Engineer: The bacterial flagellar protein FliT offers a largely helical surface where greasy side chains lie among charged and polar ones. How does an antibody cover the former while satisfying the latter?

The target sequence is MNEKFQELKEIYQSIYNNTSEISSLIEKGVIDDIQNILDQRGVLIKKTQEITINISFSEDEKKEINNLIAKIKSIEDDNQEKMEKRKDFIKKELSKLNINQKAITAYKYEKDSDPRLIDSKE

The starting Fv, numbered sequentially along each chain, is VH: QVQLQQSGAELVRPGTSVKVSCKASGYFFFNQVSQWIKQRPGQGLEWIGVIYPGAGKTDYNANFKGKATLTADKSSSIVYMQLSSLTSDDSAVYFCARGLGVLDPEFEYWGQGTTLTVSS VL: DVVMTQTPLSLPVSLGDQASISCSSSQSLVNSDGVNYLHWYLQKPGQSPKLLIYKASNRASGVPDRFSGSGSGTYFTLKISRVEAEDLGVYFCSQSLQRPLTFGGGTKLEIK

The two are predicted to dock like this:
């Protein structure tokens, strides 16, 4: 019980660190490096679910984890807002180009069928 | 705010299958444990099962094994419940729900419900 | 499976009255940490259920203080100190200590 709680806490701390690193990369404009961190974070999230599926924790343990999750959520919400503004900026810059560039962007978006800025494919 | 939007009402024939969706909005990815509940007219609530979309793990009420199958899309923001070999006993309102927090199974957020009518 | 039994099935009241709904379980709902995994929901006509009380006695966010929960082990009570028109509907208890999660049969609160 305590061993599983400590493991879960360490995983959420790693998710916090990854989410904070994404925030730093967005601010620096180093978008290409974000995909690897998103992939690592996905693995960590999967591990949290594997730990919690059949395990009960005390109310104090739950409060501690939920407090850390609230901190992560705050950073993630800010990251998503920053990336949405960056996506809008990029769309405006591309709209200033000729029809050929617009056609290439539309074809690429349709083929990938996902959000272009924070998606795990980026 | 977390909102759970379910797919629309279904009118289907016996022996067919149906797939109901539940989309979370305003929900961050750590609270993606999704539960499903059945409510027949004039009757109580019955727990169908739970899905942990990131891990791909499910757990079902024994009464719904073979009847219900829970899945999720890659983003884990949409979960699905498929009901197979439909009979009139499957006519009910079906809810998706999500808990208070990661480790709390209480049903704080509920979808609006999907009415399924199985008629010959 | 943990069987949940609610009484009464129907509860007619006048506005301003106190209402009391009971829920019993076939097994103790106390976890090893001393917490009771018993919850109360209200389903208003045409709506999905909404959480009122969690873990026997904690009010969910936005729930008025006229709602209170008490009890431990196998017997629990929901009280409404002054019934208002918006309190109409069906009240359900549920347990989350063991899978499958189970619900009481419901209590319909009616204004009379």
């Amino acid at each position: 019980m305590n061993e599983k709680f400590q493991e879960l806490k360490e995983i959420y701390q790693s998710i916090y660190n990854n989410t904070s690193e994404i925030s730093s990369l967005i601010e620096k404009g180093v978008i290409d490096d974000i995909q690897n961190i998103l992939d690592q974070r996905g693995v960590l999230i999967k591990k949290t679910q594997e730990i919690t599926i059949n395990i009960s924790f005390s109310e104090d343990e739950k409060k501690e984890i939920n407090n850390l999750i609230a901190k992560i959520k705050s950073i993630e919400d800010d990251n998503q807002e920053k990336m949405e503004k960056r996506k809008d900026f990029i769309k405006k810059e591309l709209s200033k180009l000729n029809i050929n560039q617009k056609a290439i962007t539309a074809y690429k978006y349709e083929k990938d069928s996902d959000p272009r800025l924070i998606d795990s494919k980026e | 705010q977390v909102q759970l939007q379910q797919s629309g009402a279904e009118l289907v024939r016996p022996g067919t299958s149906v797939k109901v969706s539940c989309k979370a909005s305003g929900y961050f990815f750590f609270n993606q444990v999704s539960q499903w509940i059945k409510q027949r007219p004039g009757q109580g609530l019955e727990w169908i099962g739970v899905i942990y979309p990131g891990a791909g793990k499910t757990d079902y009420n024994a009464n719904f094994k073979g009847k219900a199958t829970l899945t999720a899309d890659k983003s884990s923001s949409i979960v699905y419940m498929q009901l197979s070999s439909l009979t009139s006993d499957d006519s009910a309102v079906y809810f998706c729900a999500r808990g208070l927090g990661v480790l709390d199974p209480e049903f704080e957020y509920w979808g609006q419900g999907t009415t399924l009518t199985v008629s010959s | 499976d943990v069987v949940m039994t609610q009484t009464p099935l129907s509860l007619p009241v006048s506005l301003g009255d106190q209402a009391s709904i009971s829920c019993s379980s076939s097994q103790s709902l106390v976890n090893s940490d001393g917490v009771n995994y018993l919850h109360w929901y209200l389903q208003k006509p045409g709506q999905s259920p909404k959480l009122l009380i969690y873990k026997a006695s904690n009010r969910a966010s936005g729930v008025p203080d006229r709602f209170s929960g008490s009890g431990s082990g196998t017997y629990f009570t929901l009280k409404i100190s002054r019934v208002e028109a918006e309190d109409l509907g069906v009240y359900f208890c549920s347990q989350s200590l063991q899978r499958p999660l189970t619900f009481g049969g419901g209590t319909k609160l009616e204004i009379k």

Analyst: Every structure and outcome here comes from computer prediction, with no laboratory measurement behind it.

Engineer: Heavy-chain Phe30 in CDR-H1 packs against target Tyr12, Ile15, Ile45, Ile69 and Ile72, while the backbone of Ala55 in CDR-H2 hydrogen-bonds to target Gln49. Is predicted binding worse or better with Phe30Tyr/Ala55Pro?

Analyst: Worse, so the baseline stays. The mutant has no reliable placement. A hydroxyl may suit that greasy patch poorly, or proline may disturb the backbone bond.

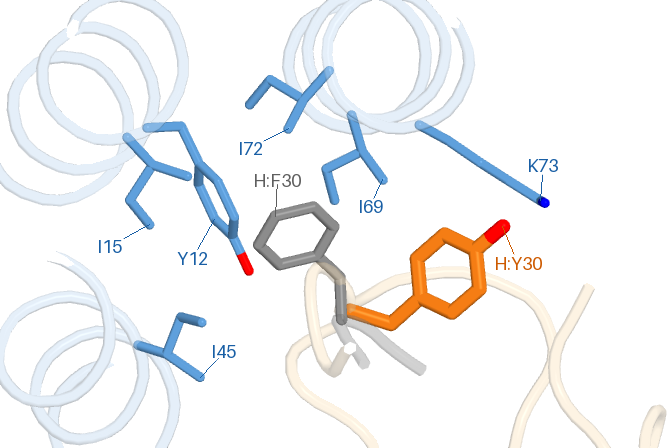
Heavy-chain Phe30Tyr, old side chain gray and new orange, with target residues including Ile45, Ile69 and Ile72 in blue. The close-ups each come from a single predicted structure, whose polar contacts are dashed; the discussion ignores those that don't recur across predictions.

Engineer: Heavy-chain Gln32 grazes target Gln49, and Leu103 in CDR-H3 contacts target Leu8, Thr52, Phe57, Lys62 and Ile65. Describe the change in predicted affinity from Gln32Arg/Leu103Tyr.

Analyst: It falls sharply, leaving the pose uncertain. Tyrosine may crowd leucine's niche, though arginine could also be responsible.

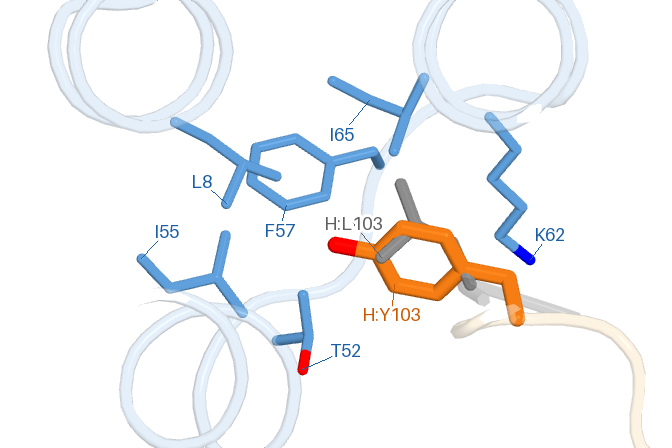
Heavy-chain Leu103Tyr with target Leu8, Thr52, Phe57, Lys62 and Ile65.

Engineer: Heavy-chain Asn31 in CDR-H1 has no steady target contact. Is Asn31Asp predicted to be deleterious?

Analyst: No, it is advantageous and becomes the baseline. The pose shifts and heavy-chain Phe30 leaves target Tyr12. Asp31 makes no steady contact either, so contacts don't explain the gain.

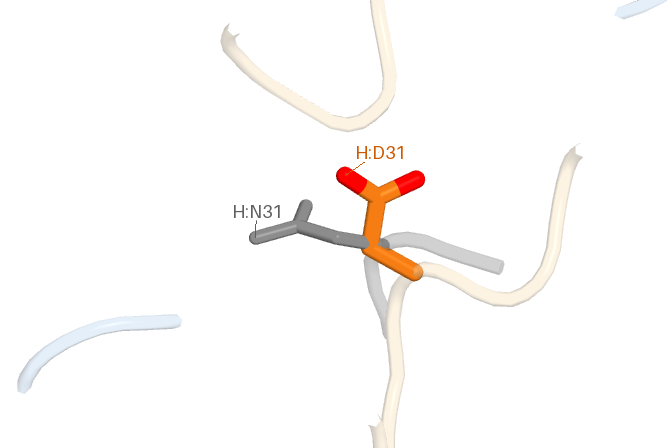
Heavy-chain Asn31Asp, with no target residue near enough to show.

Engineer: Heavy-chain Phe30 now rests on target Ile45, Ile72 and Lys73, and light-chain Tyr37 in CDR-L1 hydrogen-bonds to target Glu59 and Lys62. What does heavy-chain Phe30Asn/light-chain Tyr37Phe do?

Analyst: It weakens predicted binding, and no dependable pose emerges. Losing either the greasy ring or the bonding hydroxyl could account for that.

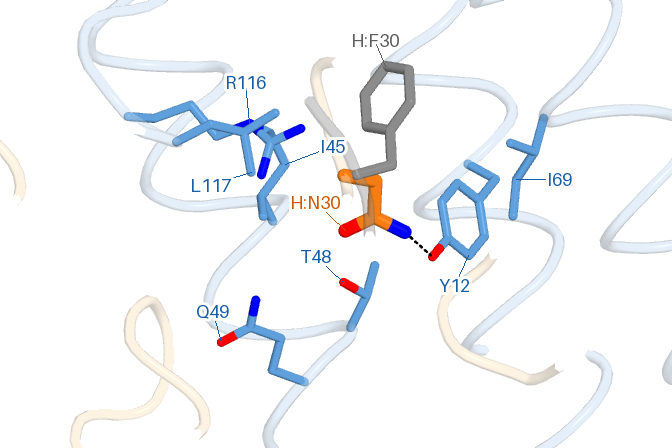
Heavy-chain Phe30Asn with target residues including Tyr12, Ile45 and Ile69.

Engineer: Heavy-chain Asp104 in CDR-H3 forms a salt bridge with target Lys62 but lies near the like-charged Glu59. Does Asp104Tyr outperform the baseline?

Analyst: No, it is predicted to underperform badly, with its placement unresolved. Trading a small acid for a bulky neutral ring probably costs more than relieving the repulsion gains.

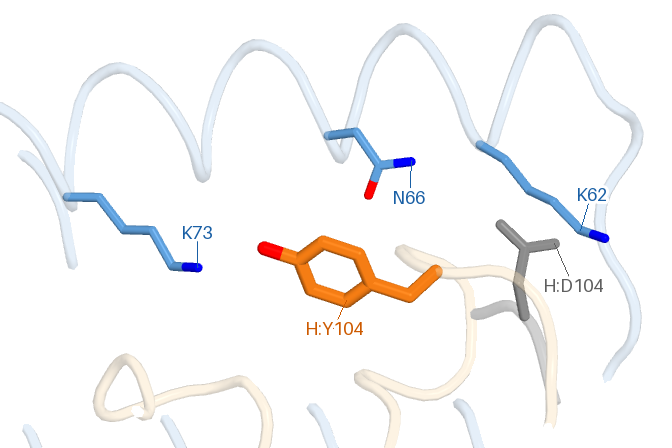
Heavy-chain Asp104Tyr overlaid on the baseline pose, with target Lys62, Asn66 and Lys73.

Engineer: Heavy-chain Pro53 in CDR-H2 only brushes target Gln49. How does binding shift, if at all, with Pro53Thr?

Analyst: Steeply downward in the prediction, with no trustworthy pose. Proline may shape the loop so that the neighbouring Gly54 and Ala55 backbones reach target Gln49.

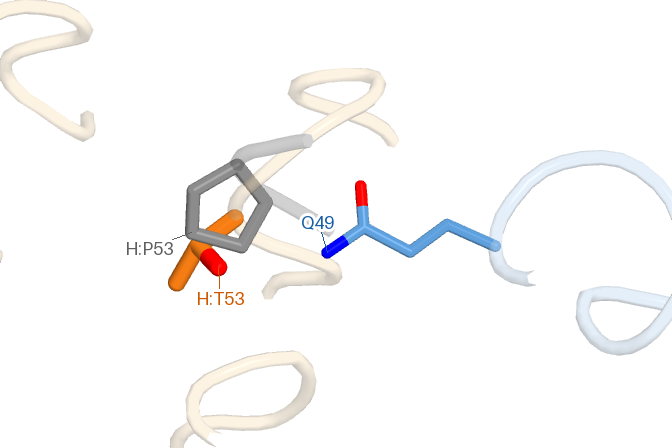
Heavy-chain Pro53Thr with target Gln49.

Engineer: Heavy-chain Thr58, also in CDR-H2, lacks a consistent target contact. Is predicted binding worse or better with Thr58Val?

Analyst: Neither, so threonine stays. The pose moves, but the similarly sized valine also remains unengaged, suggesting the hydroxyl matters little.

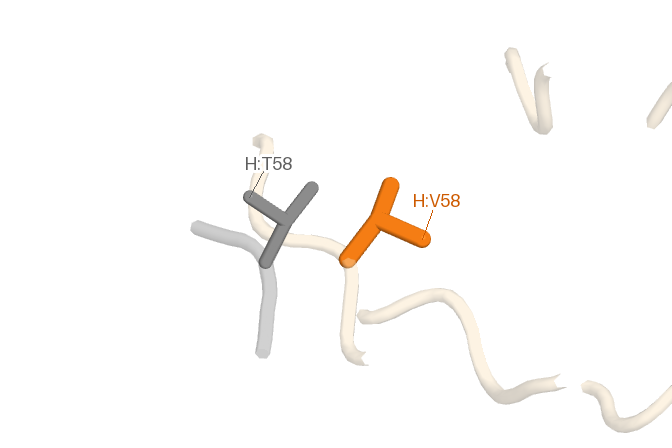
Heavy-chain Thr58Val, with no target residue in range.

Engineer: Heavy-chain Pro105 in CDR-H3 makes no lasting target contact. Describe the effect of Pro105Asp on predicted affinity.

Analyst: It rises, and this mutant becomes the baseline. Asp105 gains no steady partner, the pose shifts, and heavy-chain Val102 loses its packing against target Ile69. Altered loop flexibility or charge might help, but the contacts offer no explanation.

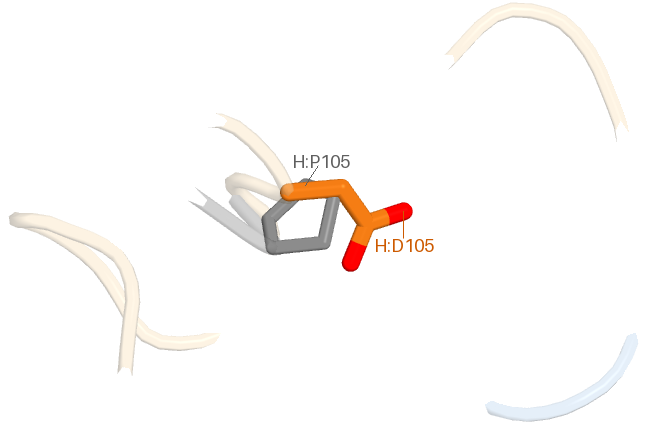
Heavy-chain Pro105Asp, with no target residue close enough to draw.

Engineer: Heavy-chain Val102 now skims target Tyr12, Asn66 and Ile69. Asp104 remains near target Glu59, without its salt bridge. Is Val102Ile/Asp104Gln deleterious?

Analyst: Yes, severely so in the prediction. Ile102 packs against target Tyr12, and Gln104 grazes target Lys62 and Asn66. Heavy-chain Ala55 gains target Glu50, while light-chain Asp33 loses target Ser58. Both mutants lacking Asp104 fare badly, hinting that the acid matters, though isoleucine may contribute here.

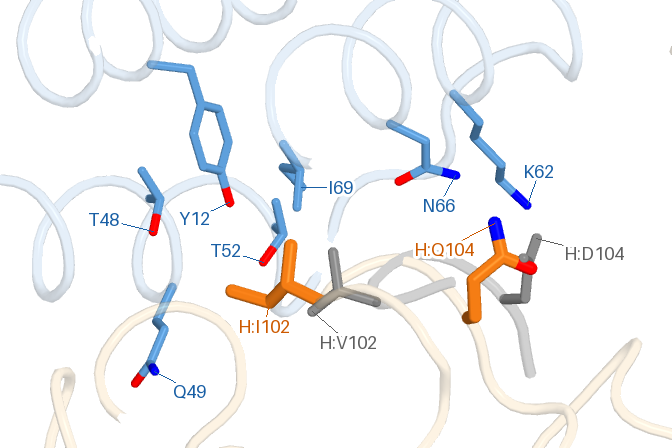
Heavy-chain Val102Ile/Asp104Gln with target residues including Tyr12, Lys62 and Asn66.

Engineer: Heavy-chain Ser34 has no regular target contact, and Gly101 in CDR-H3 just reaches target Asn66. What does Ser34Leu/Gly101Asn do?

Analyst: It strengthens predicted binding, and both changes enter the baseline. Asn101 packs against target Asn66, while Leu34 finds no steady partner. The polar pairing plausibly helps, but leucine could also support the loops from within.

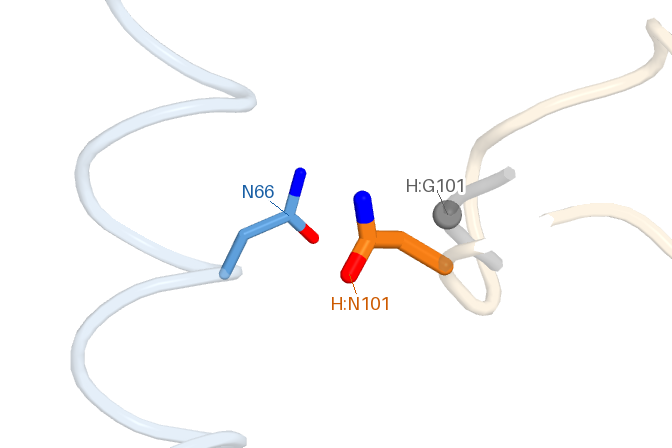
Heavy-chain Gly101Asn with target Asn66.

Engineer: Heavy-chain Tyr52 in CDR-H2 lies against target Gln49 and Ile53. Does Tyr52Ile outperform the baseline?

Analyst: No, its predicted binding is far poorer and its pose unsettled. A short, branched side chain probably cannot span both residues as the flat ring does.

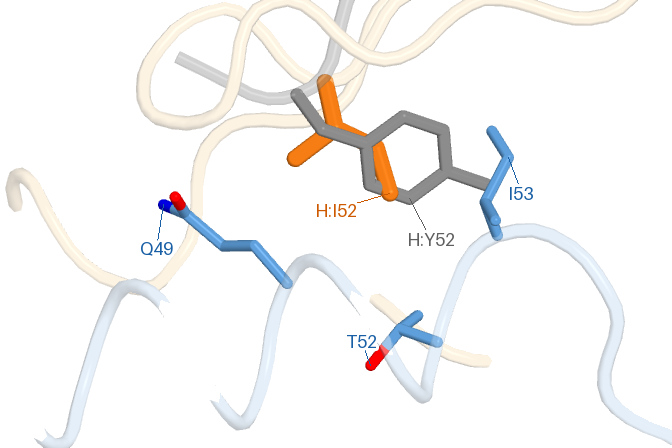
Heavy-chain Tyr52Ile with target Gln49, Thr52 and Ile53.

Engineer: Heavy-chain Ala55 packs against and hydrogen-bonds to target Gln49, while Leu103 nestles against target Thr52, Lys62 and Ile65. How does binding shift, if at all, with Ala55Arg/Leu103Phe?

Analyst: Far downward in the model, without a credible pose. Both changes add bulk at close contacts, so crowding is plausible at either.

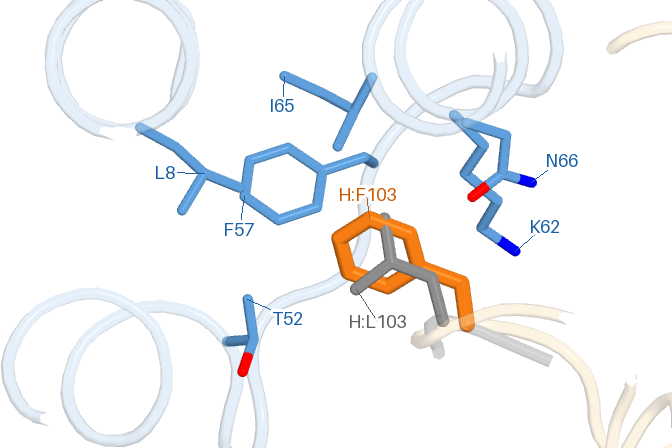
Heavy-chain Leu103Phe with target residues including Thr52, Lys62 and Ile65.

Engineer: Light-chain Asp33 in CDR-L1 touches target Ser58 and hydrogen-bonds to the backbone of target Glu59, despite their like charges. Is predicted binding worse or better with Asp33His?

Analyst: Worse. His33 keeps the Ser58 contact but loses the backbone bond, which may be the deciding loss. Heavy-chain Asp104 and light-chain Tyr37 both regain target Lys62, although Asp104 also nears target Glu59 again.

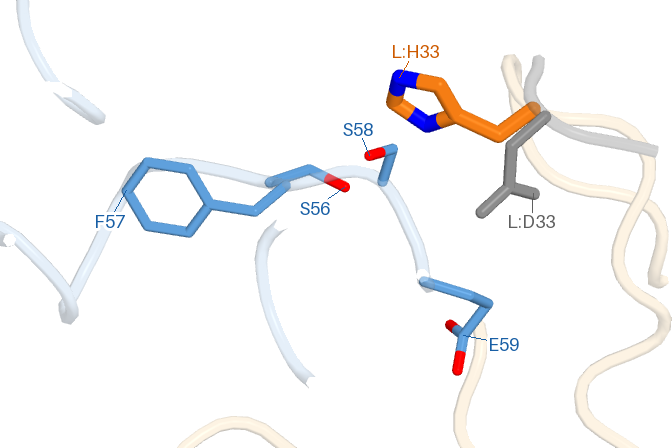
Light-chain Asp33His with target Ser56, Phe57, Ser58 and Glu59.

Engineer: Heavy-chain Leu100 in CDR-H3 has no steady hold on the target. Describe the change in predicted affinity from Leu100Ser.

Analyst: It holds steady, so leucine stays. Serine is equally unengaged. Heavy-chain Asp104 recovers its bridge to target Lys62 along with its closeness to Glu59, effects that may cancel.

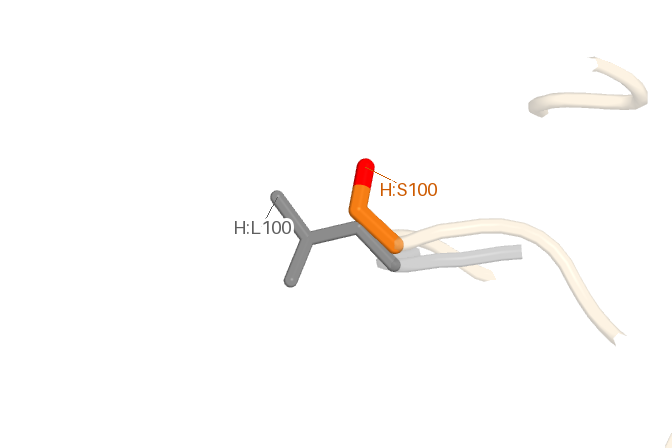
Heavy-chain Leu100Ser, with no target residue near enough to appear.

Engineer: Light-chain Arg99 in CDR-L3 lightly touches target Ile53. Is Arg99Leu predicted to be deleterious?

Analyst: Yes, and the baseline stands. Leucine makes no steady contact. Arginine bonds to the backbone of target Ile53 in the starting design, so its reach and polarity may matter, though its present slight contact explains little.

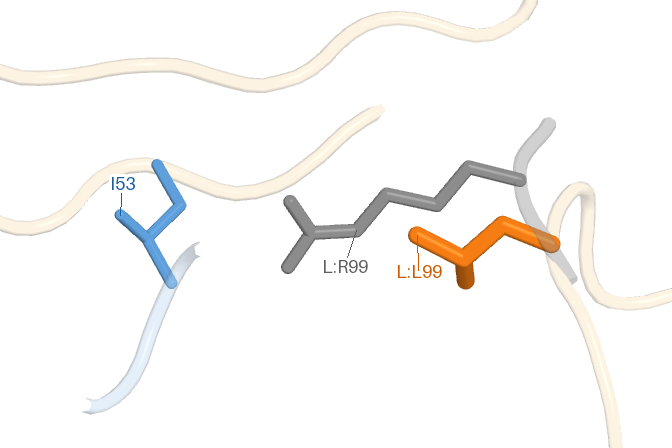
Light-chain Arg99Leu with target Ile53.

Engineer: Which design comes out best overall?

Analyst: The one carrying heavy-chain Asn31Asp/Ser34Leu/Gly101Asn/Pro105Asp. It is predicted to bind far better than the start, with moderate confidence in its interface, where Asp31 now forms a salt bridge with target Lys73.

Its sequence is VH: QVQLQQSGAELVRPGTSVKVSCKASGYFFFDQVLQWIKQRPGQGLEWIGVIYPGAGKTDYNANFKGKATLTADKSSSIVYMQLSSLTSDDSAVYFCARGLNVLDDEFEYWGQGTTLTVSS VL: DVVMTQTPLSLPVSLGDQASISCSSSQSLVNSDGVNYLHWYLQKPGQSPKLLIYKASNRASGVPDRFSGSGSGTYFTLKISRVEAEDLGVYFCSQSLQRPLTFGGGTKLEIK

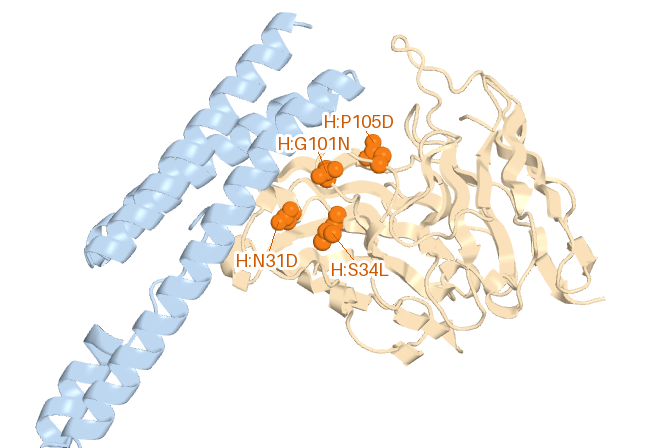
The final complex, target pale blue and binder pale orange, with changed side chains as orange spheres.

Engineer: What does this target want from a binder?

Analyst: The predictions favor greasy heavy-chain anchors: Phe30 on target Ile45, Ile69 and Ile72, and Leu103 against target Thr52, Lys62 and Ile65. They favor an aromatic heavy-chain Tyr52 across target Gln49 and Ile53, with Pro53, Gly54 and Ala55 preserving the backbone bonds to Gln49.

Around these, they favor heavy-chain acids at 31, 104 and 105 and, tentatively, Asn101 paired with Leu34. Light-chain Asp33, Tyr37 and Lys55 hold target Glu59 through hydrogen bonds and a salt bridge, and light-chain Arg99 is worth keeping.

They discourage removing heavy-chain Tyr52, Pro53 or Asp104, or replacing an acid merely because another lies nearby. Polar groups at heavy-chain 30 and added bulk at 55 or 103 also look risky, although that evidence comes only from paired changes.